# Mutating a minibinder against cytochrome c

The starting design is an 85-residue helical minibinder that rests mainly its first two helices against a largely helical site on cytochrome c from Bacterioplanoides. Every structure here, and every reported effect on binding, comes from computation rather than experiment.

Target sequence: MRLLTVTTAALLLFTHTGQADTAPIDSRQVVELNKEQQAFVLDHMKSMLETISTIQSDLAQGQAELVAQRVKALKTNEHQNKPRGLGKSFPKGFRAMSQQMNQHWEVLLKPTTDDKKIQQELHLILNQCNACHRSYQLKR

Starting binder: DLEDIIEDMWDEGASRFFREMDKLGIDVNEIFSGEEIERMAERADEKLRERVEAKGGKPSPEEIRDIAFEAFMESFEELLRRRRR

Computed backbone of the complex, before any changes:
Amino acid sequence: MRLLTVTTAALLLFTHTGQADTAPIDSRQVVELNKEQQAFVLDHMKSMLETISTIQSDLAQGQAELVAQRVKALKTNEHQNKPRGLGKSFPKGFRAMSQQMNQHWEVLLKPTTDDKKIQQELHLILNQCNACHRSYQLKR
Amino acid sequence: DLEDIIEDMWDEGASRFFREMDKLGIDVNEIFSGEEIERMAERADEKLRERVEAKGGKPSPEEIRDIAFEAFMESFEELLRRRRR
Repeated sequence: MRLLTVTTAALLLFTHTGQADTAPIDSRQVVELNKEQQAFVLDHMKSMLETISTIQSDLAQGQAELVAQRVKALKTNEHQNKPRGLGKSFPKGFRAMSQQMNQHWEVLLKPTTDDKKIQQELHLILNQCNACHRSYQLKR
Repeated sequence: DLEDIIEDMWDEGASRFFREMDKLGIDVNEIFSGEEIERMAERADEKLRERVEAKGGKPSPEEIRDIAFEAFMESFEELLRRRRR
């Protein structure tokens, strides 16, 4: 009786403390967006990754001259689809990190055939992707 | 309106701040956690808004941008000092 009672009470206490402890330990800051804003942000992140992949393919084929037009297409799509007021929905740090990344994209808007410069800017963009993803999460 | 100008110029000031850090070889993301970067950016916004208010009149977008850049530089230095304790 005492061992069974202690075991049953421990299971009940574990399940109650488990409820408090089952909240994921995710220290990343939550970015709260409405449905339209979240859909755009997720789509734009995918578009950036696809653009990086395409640029890598361009470089592998010795076609560095195509890179600026890839970045222009990305920026045009962003401009055409960005919801009003999106920037005001971002935490200030998220917004600042976005500006850090954007300056590297702006360098790539200028036509060049300097493969090393392109690779350096892509590396810095990817570093910023990682930094943001270590620091922020979108609320589902 | 003025709020939209402040938001745009804060973004430009932030971009300039990160460009200057890159020139100095300083990777802010390696120095500060995401929480620290959030505090730095919030401090910069507070400083910008306070200084725009204090100017009175109608500061130009370029003046607001320059204030934002300075606010970022100051906020970075303040946070860096706090971290080195």

The binder's first helix runs along the target from Lys88 to Gln103, while its second lies by target Lys92, Gly93 and Met97. Each candidate makes one mutation in the parent, the best binder so far. Contact partners are target residues unless stated otherwise.

## 1. Trp10Ile

Trp10, in the first helix, lies against Lys92, Arg95 and Ala96. Does Trp10Ile leave predicted binding unchanged?

Result: No, it drops sharply. Ile10 makes no lasting contact, probably because it cannot reach the surface that the broad indole ring covers.

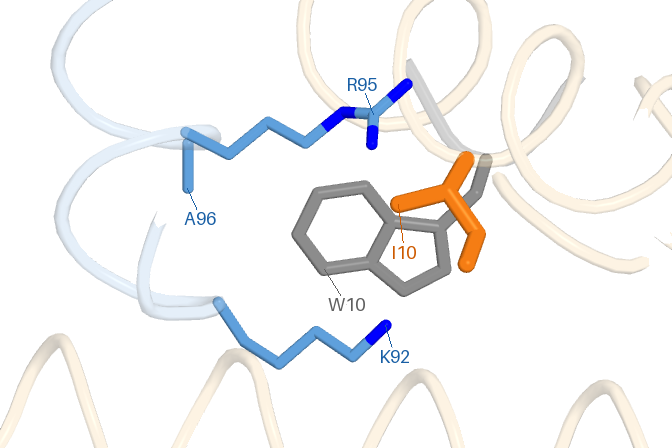
Trp10Ile beside target Lys92, Arg95 and Ala96, with the old side chain gray, the new one orange and target residues blue. In every panel, a dashed line is a polar contact in that particular model; the text goes by what most predictions agree on, which may be fewer bonds.

## 2. Phe18Trp

Phe18, further along that helix, rests on Ala96 and Gln100. How does Phe18Trp compare with the parent in predicted affinity?

Result: It matches closely, and the parent stays. Trp18 keeps both contacts, adds Gln99 and hydrogen-bonds to the Ala96 backbone. Either aromatic ring seems sufficient here.

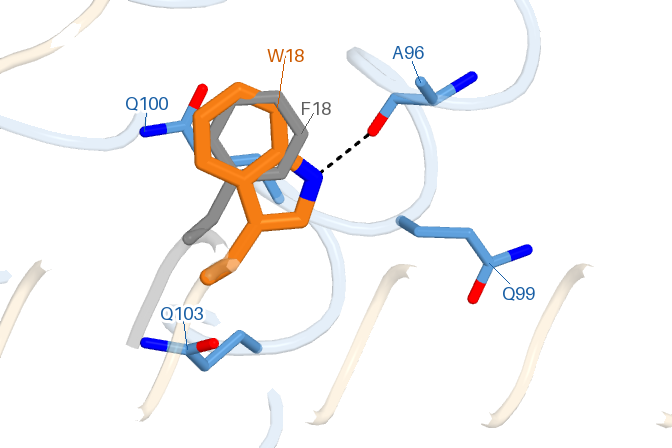
Phe18Trp with target Ala96, Gln99, Gln100 and Gln103.

## 3. Asp22Tyr

Asp22, late in the first helix, hydrogen-bonds to Gln103. Could Asp22Tyr boost predicted affinity?

Result: Yes, it likely does, and this candidate becomes the parent. Tyr22 lies against Gln103, His104, Val107 and Glu121 and hydrogen-bonds to Lys117 and Glu121. A ring tipped with a hydroxyl appears to suit this mix of nonpolar surface and charged groups. Binder Phe18 also gains contact with Gln99, which binder Asp11 loses.

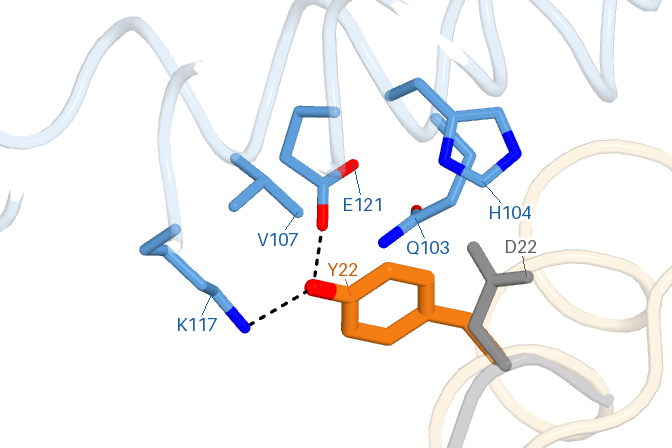
Asp22Tyr, with the old binder laid onto the new pose, beside target Gln103, His104, Val107, Lys117 and Glu121.

## 4. Asp11Trp

Asp11, in the first helix, forms a salt bridge with Arg95. Is Asp11Trp predicted to make the binder stickier?

Result: No, far less sticky. Trp11 touches Arg95 and Gln99, and its backbone hydrogen-bonds to Gln99, but this apparently cannot replace the charge pair. Binder Trp10 also loses Ala96.

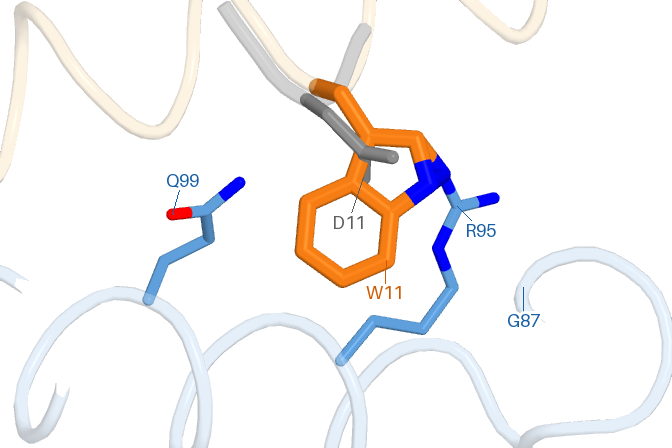
Asp11Trp with target Gly87, Arg95 and Gln99.

## 5. Trp10Ser

The parent's Trp10 still covers Lys92, Arg95 and Ala96. Is Trp10Ser expected to gain or lose affinity?

Result: It is expected to lose affinity. Like isoleucine, serine holds no stable contact, again suggesting that the ring's reach matters. The contacts do not explain why serine costs less.

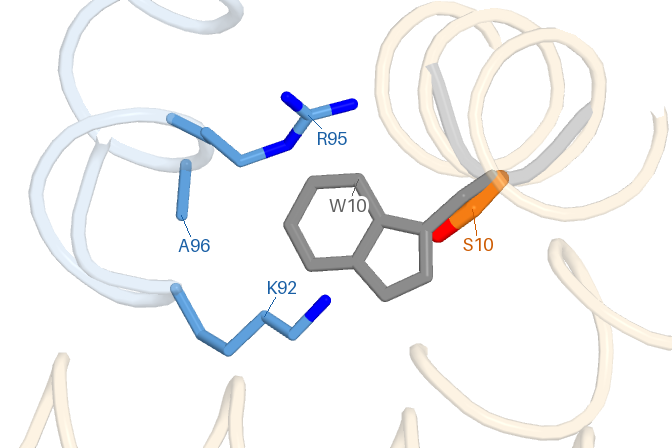
Trp10Ser with target Lys92, Arg95 and Ala96.

## 6. Asp11Phe

Asp11 pairs its negative charge with Arg95. Does Asp11Phe leave computed binding unchanged?

Result: No, it falls steeply. The complex cannot be modelled reliably, so the new contacts are unknown. Both aromatic replacements remove the charge, which suggests that the salt bridge matters, though bulk may also hurt.

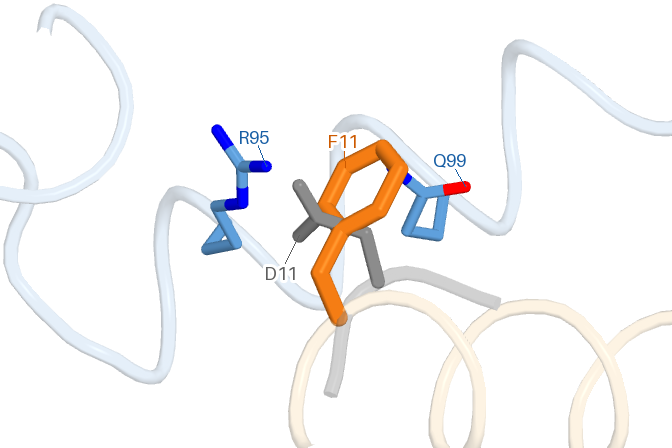
Asp11Phe with target Arg95 and Gln99.

## 7. Ala14Arg

Ala14, in the first helix, sits against Gln99. How does the predicted affinity of Ala14Arg compare with the parent's?

Result: It falls far short. No dependable binding arrangement emerges, so any reason is tentative: a long, positive side chain may be crowded here or repelled by target Arg95.

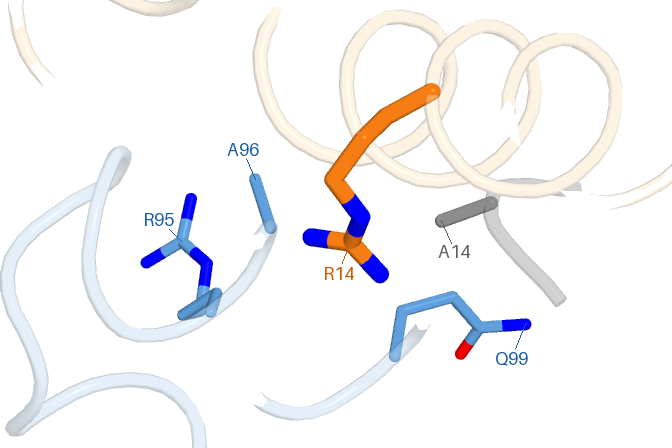
Ala14Arg with target Arg95, Ala96 and Gln99.

## 8. Phe18Asn

Phe18 now spans Ala96, Gln99 and Gln100. Could Phe18Asn strengthen modelled binding?

Result: No, it likely weakens it greatly. Asn18 retains only Gln100, and binder Trp10 loses Ala96. Since tryptophan is tolerated, this position seems to need a broad aromatic face.

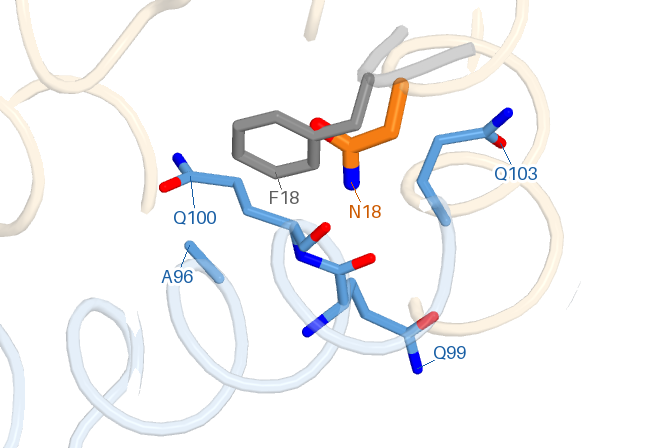
Phe18Asn with target Ala96, Gln99, Gln100 and Gln103.

## 9. Glu38Met

Glu38, in the second helix, touches Pro91 and Gly93 and hydrogen-bonds to Tyr136 and the backbone of Lys92 and Gly93. Is Glu38Met predicted to make the binder stickier?

Result: Yes, stickier, and it becomes the parent, carrying Tyr22 forward. Met38 settles against Gly93, Met97 and Tyr136. This fairly hydrophobic patch probably prefers a flexible nonpolar chain to a charge that must shed water. Other contacts shift too: binder Asp27 gains His104 and Leu124, while binder Trp10 loses Ala96 and binder Ala14 loses Gln99.

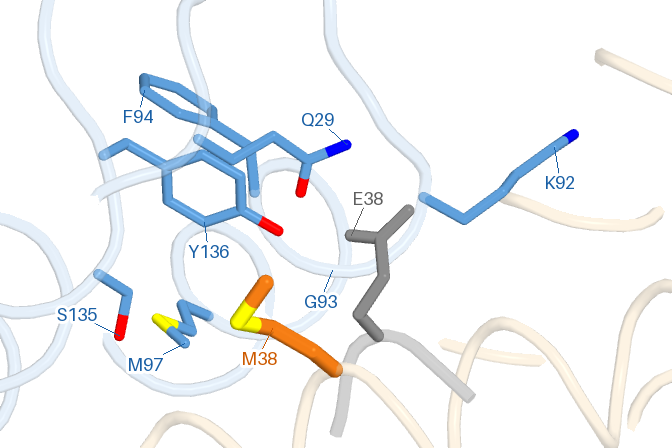
Glu38Met with nearby target residues, including Lys92, Gly93, Met97 and Tyr136.

## 10. Tyr22Arg

Tyr22 covers Gln103, His104 and Val107 and hydrogen-bonds to Lys117 and Glu121. Should Tyr22Arg be expected to gain or lose affinity?

Result: A large loss is expected. Arg22 forms a salt bridge with Glu121, hydrogen-bonds to His104 and touches Val107, but brings positive charge near Lys117. Repulsion and the missing ring plausibly outweigh the new bonds.

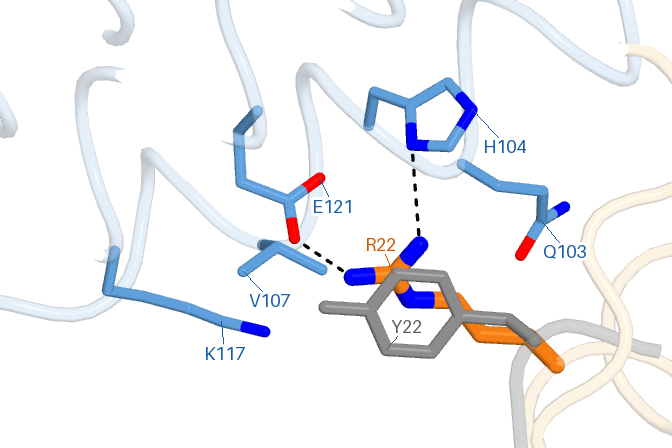
Tyr22Arg with target Gln103, His104, Val107, Lys117 and Glu121.

## 11. Gly34Leu

Gly34, early in the second helix, only grazes Met97 and Ser135. Does Gly34Leu leave predicted binding unchanged?

Result: No, it drops sharply. Leu34 reaches Met97 and Ala131, but binder Asp27 loses His104 and Leu124. The added bulk may push the neighboring loop out of place.

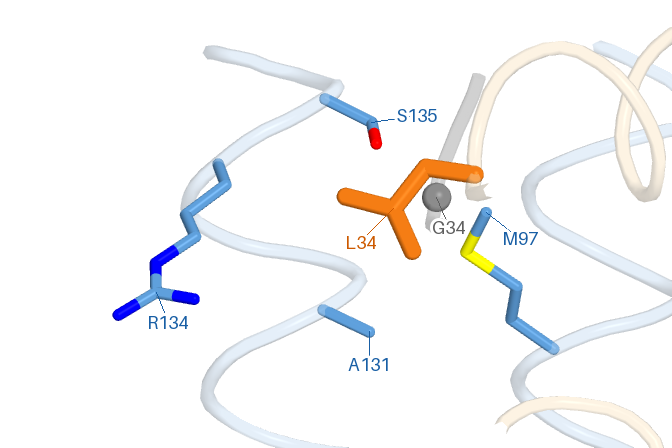
Gly34Leu with target Met97, Ala131, Arg134 and Ser135.

## 12. Ala41Val

Ala41, in the second helix, rests on Lys92. How does Ala41Val compare with the parent in computed affinity?

Result: It falls well short. Val41 touches Gly93 and Ala96 as well as Lys92, yet binder Trp10 loses Arg95 and binder Asn29 rearranges its contacts. The branched side chain may wedge open a close fit.

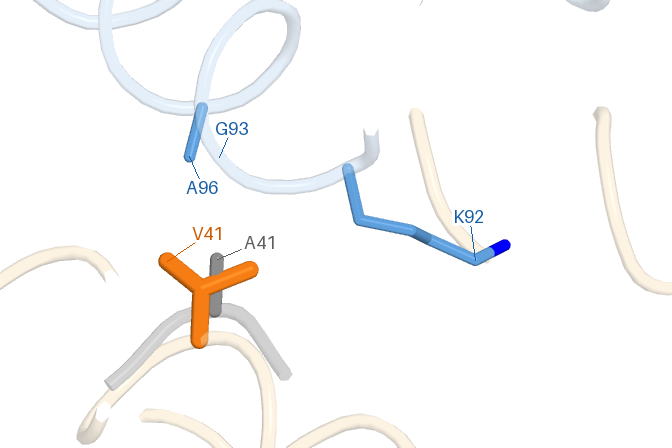
Ala41Val with target Lys92, Gly93 and Ala96.

## 13. Glu35Gln

Glu35, in the second helix, has no persistent partner on the target. Could Glu35Gln boost predicted affinity?

Result: No, it likely stays level, and the parent is kept. Gln35 merely brushes Ser135, so charge probably matters little at this peripheral position.

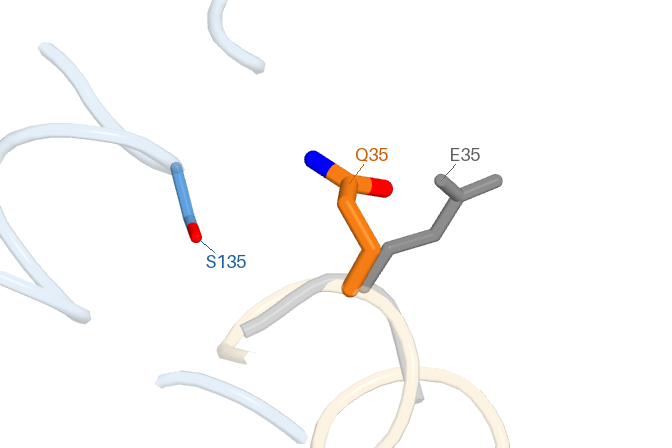
Glu35Gln with target Ser135.

## 14. Asp8Glu

Asp8, in the first helix, makes only glancing contact with Lys88. Is Asp8Glu predicted to make the binder stickier?

Result: No, about equally sticky, so the parent stays. Glu8 finds no regular partner, suggesting that this position contributes little with either acid.

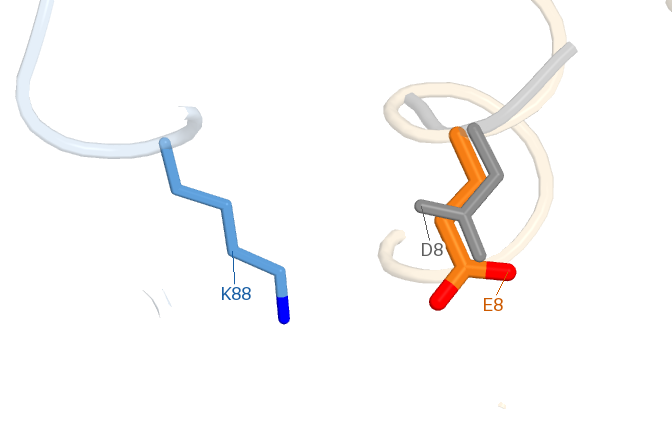
Asp8Glu with target Lys88.

## 15. Gly34Ala

The parent's Gly34 lies just within reach of Met97 and Ser135. Is Gly34Ala expected to gain or lose affinity?

Result: Neither; predicted affinity holds, and the parent is kept. Ala34 touches Ala131, and binder Asp8 gains a salt bridge with Lys88. There seems to be room for a methyl group, though not for leucine.

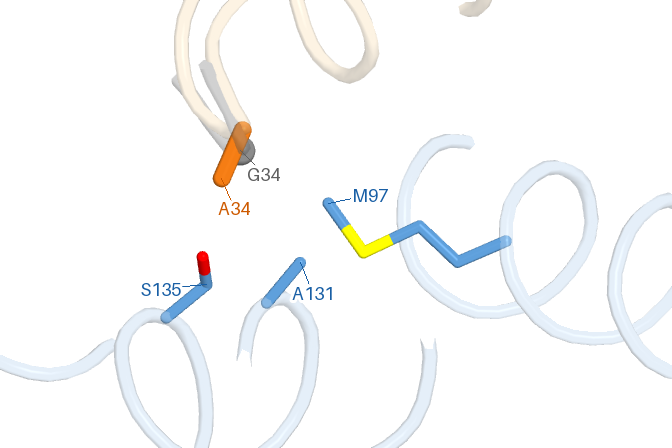
Gly34Ala with target Met97, Ala131 and Ser135.

## 16. Glu7Asp

Glu7, in the first helix, touches Lys88 and forms salt bridges with Lys92 and Arg95, while its backbone hydrogen-bonds to Arg95. Does Glu7Asp leave predicted binding unchanged?

Result: Yes, essentially unchanged, and the parent stays. Asp7 keeps only the two salt bridges, suggesting that charge matters more here than length.

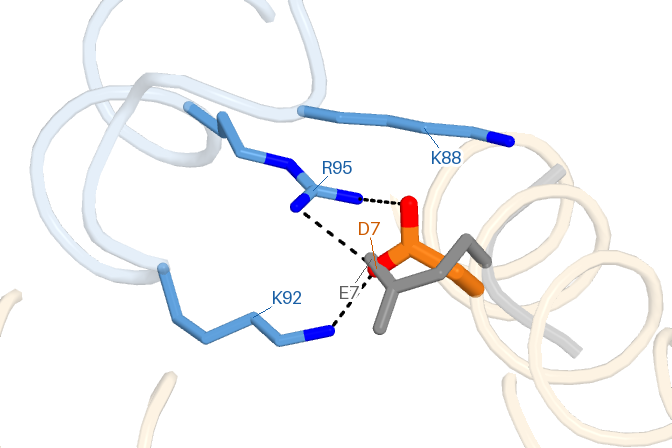
Glu7Asp with target Lys88, Lys92 and Arg95.

## What this target wants

The best design is candidate 9, carrying Asp22Tyr and Glu38Met. Its interface is modelled with confidence, and it is predicted to bind far better than the starting design.

Final binder: DLEDIIEDMWDEGASRFFREMYKLGIDVNEIFSGEEIMRMAERADEKLRERVEAKGGKPSPEEIRDIAFEAFMESFEELLRRRRR

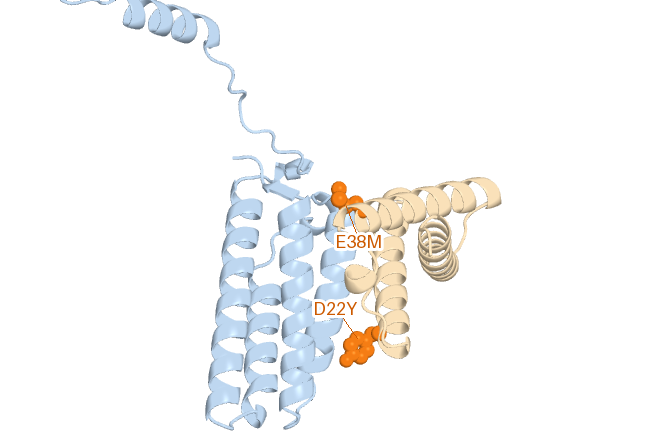
The final complex, with the target pale blue, the binder pale orange and the mutated side chains, Tyr22 and Met38, as orange spheres.

The predictions favor three aromatic anchors on the binder's first helix: Trp10 against target Lys92 and Arg95, phenylalanine or tryptophan at 18 over target Ala96, Gln99 and Gln100, and Tyr22 reaching target His104, Val107, Lys117 and Glu121. On the second helix, they favor nonpolar Met38 against target Met97 and Tyr136.

They also favor keeping acids opposite the target's positive patch, with Asp11 facing Arg95 and either acid at binder position 7. Binder Asp4 and Asp45 pair with target Lys88 and Lys92, though neither is tested. Binder positions 8 and 35 tolerate the conservative swaps tried.

The changes to avoid, by these predictions, are removing the binder's aromatic anchors, putting a ring in place of Asp11, introducing arginine at 14 or 22, and crowding the small residues at 34 and 41, where extra contacts come with much weaker computed binding.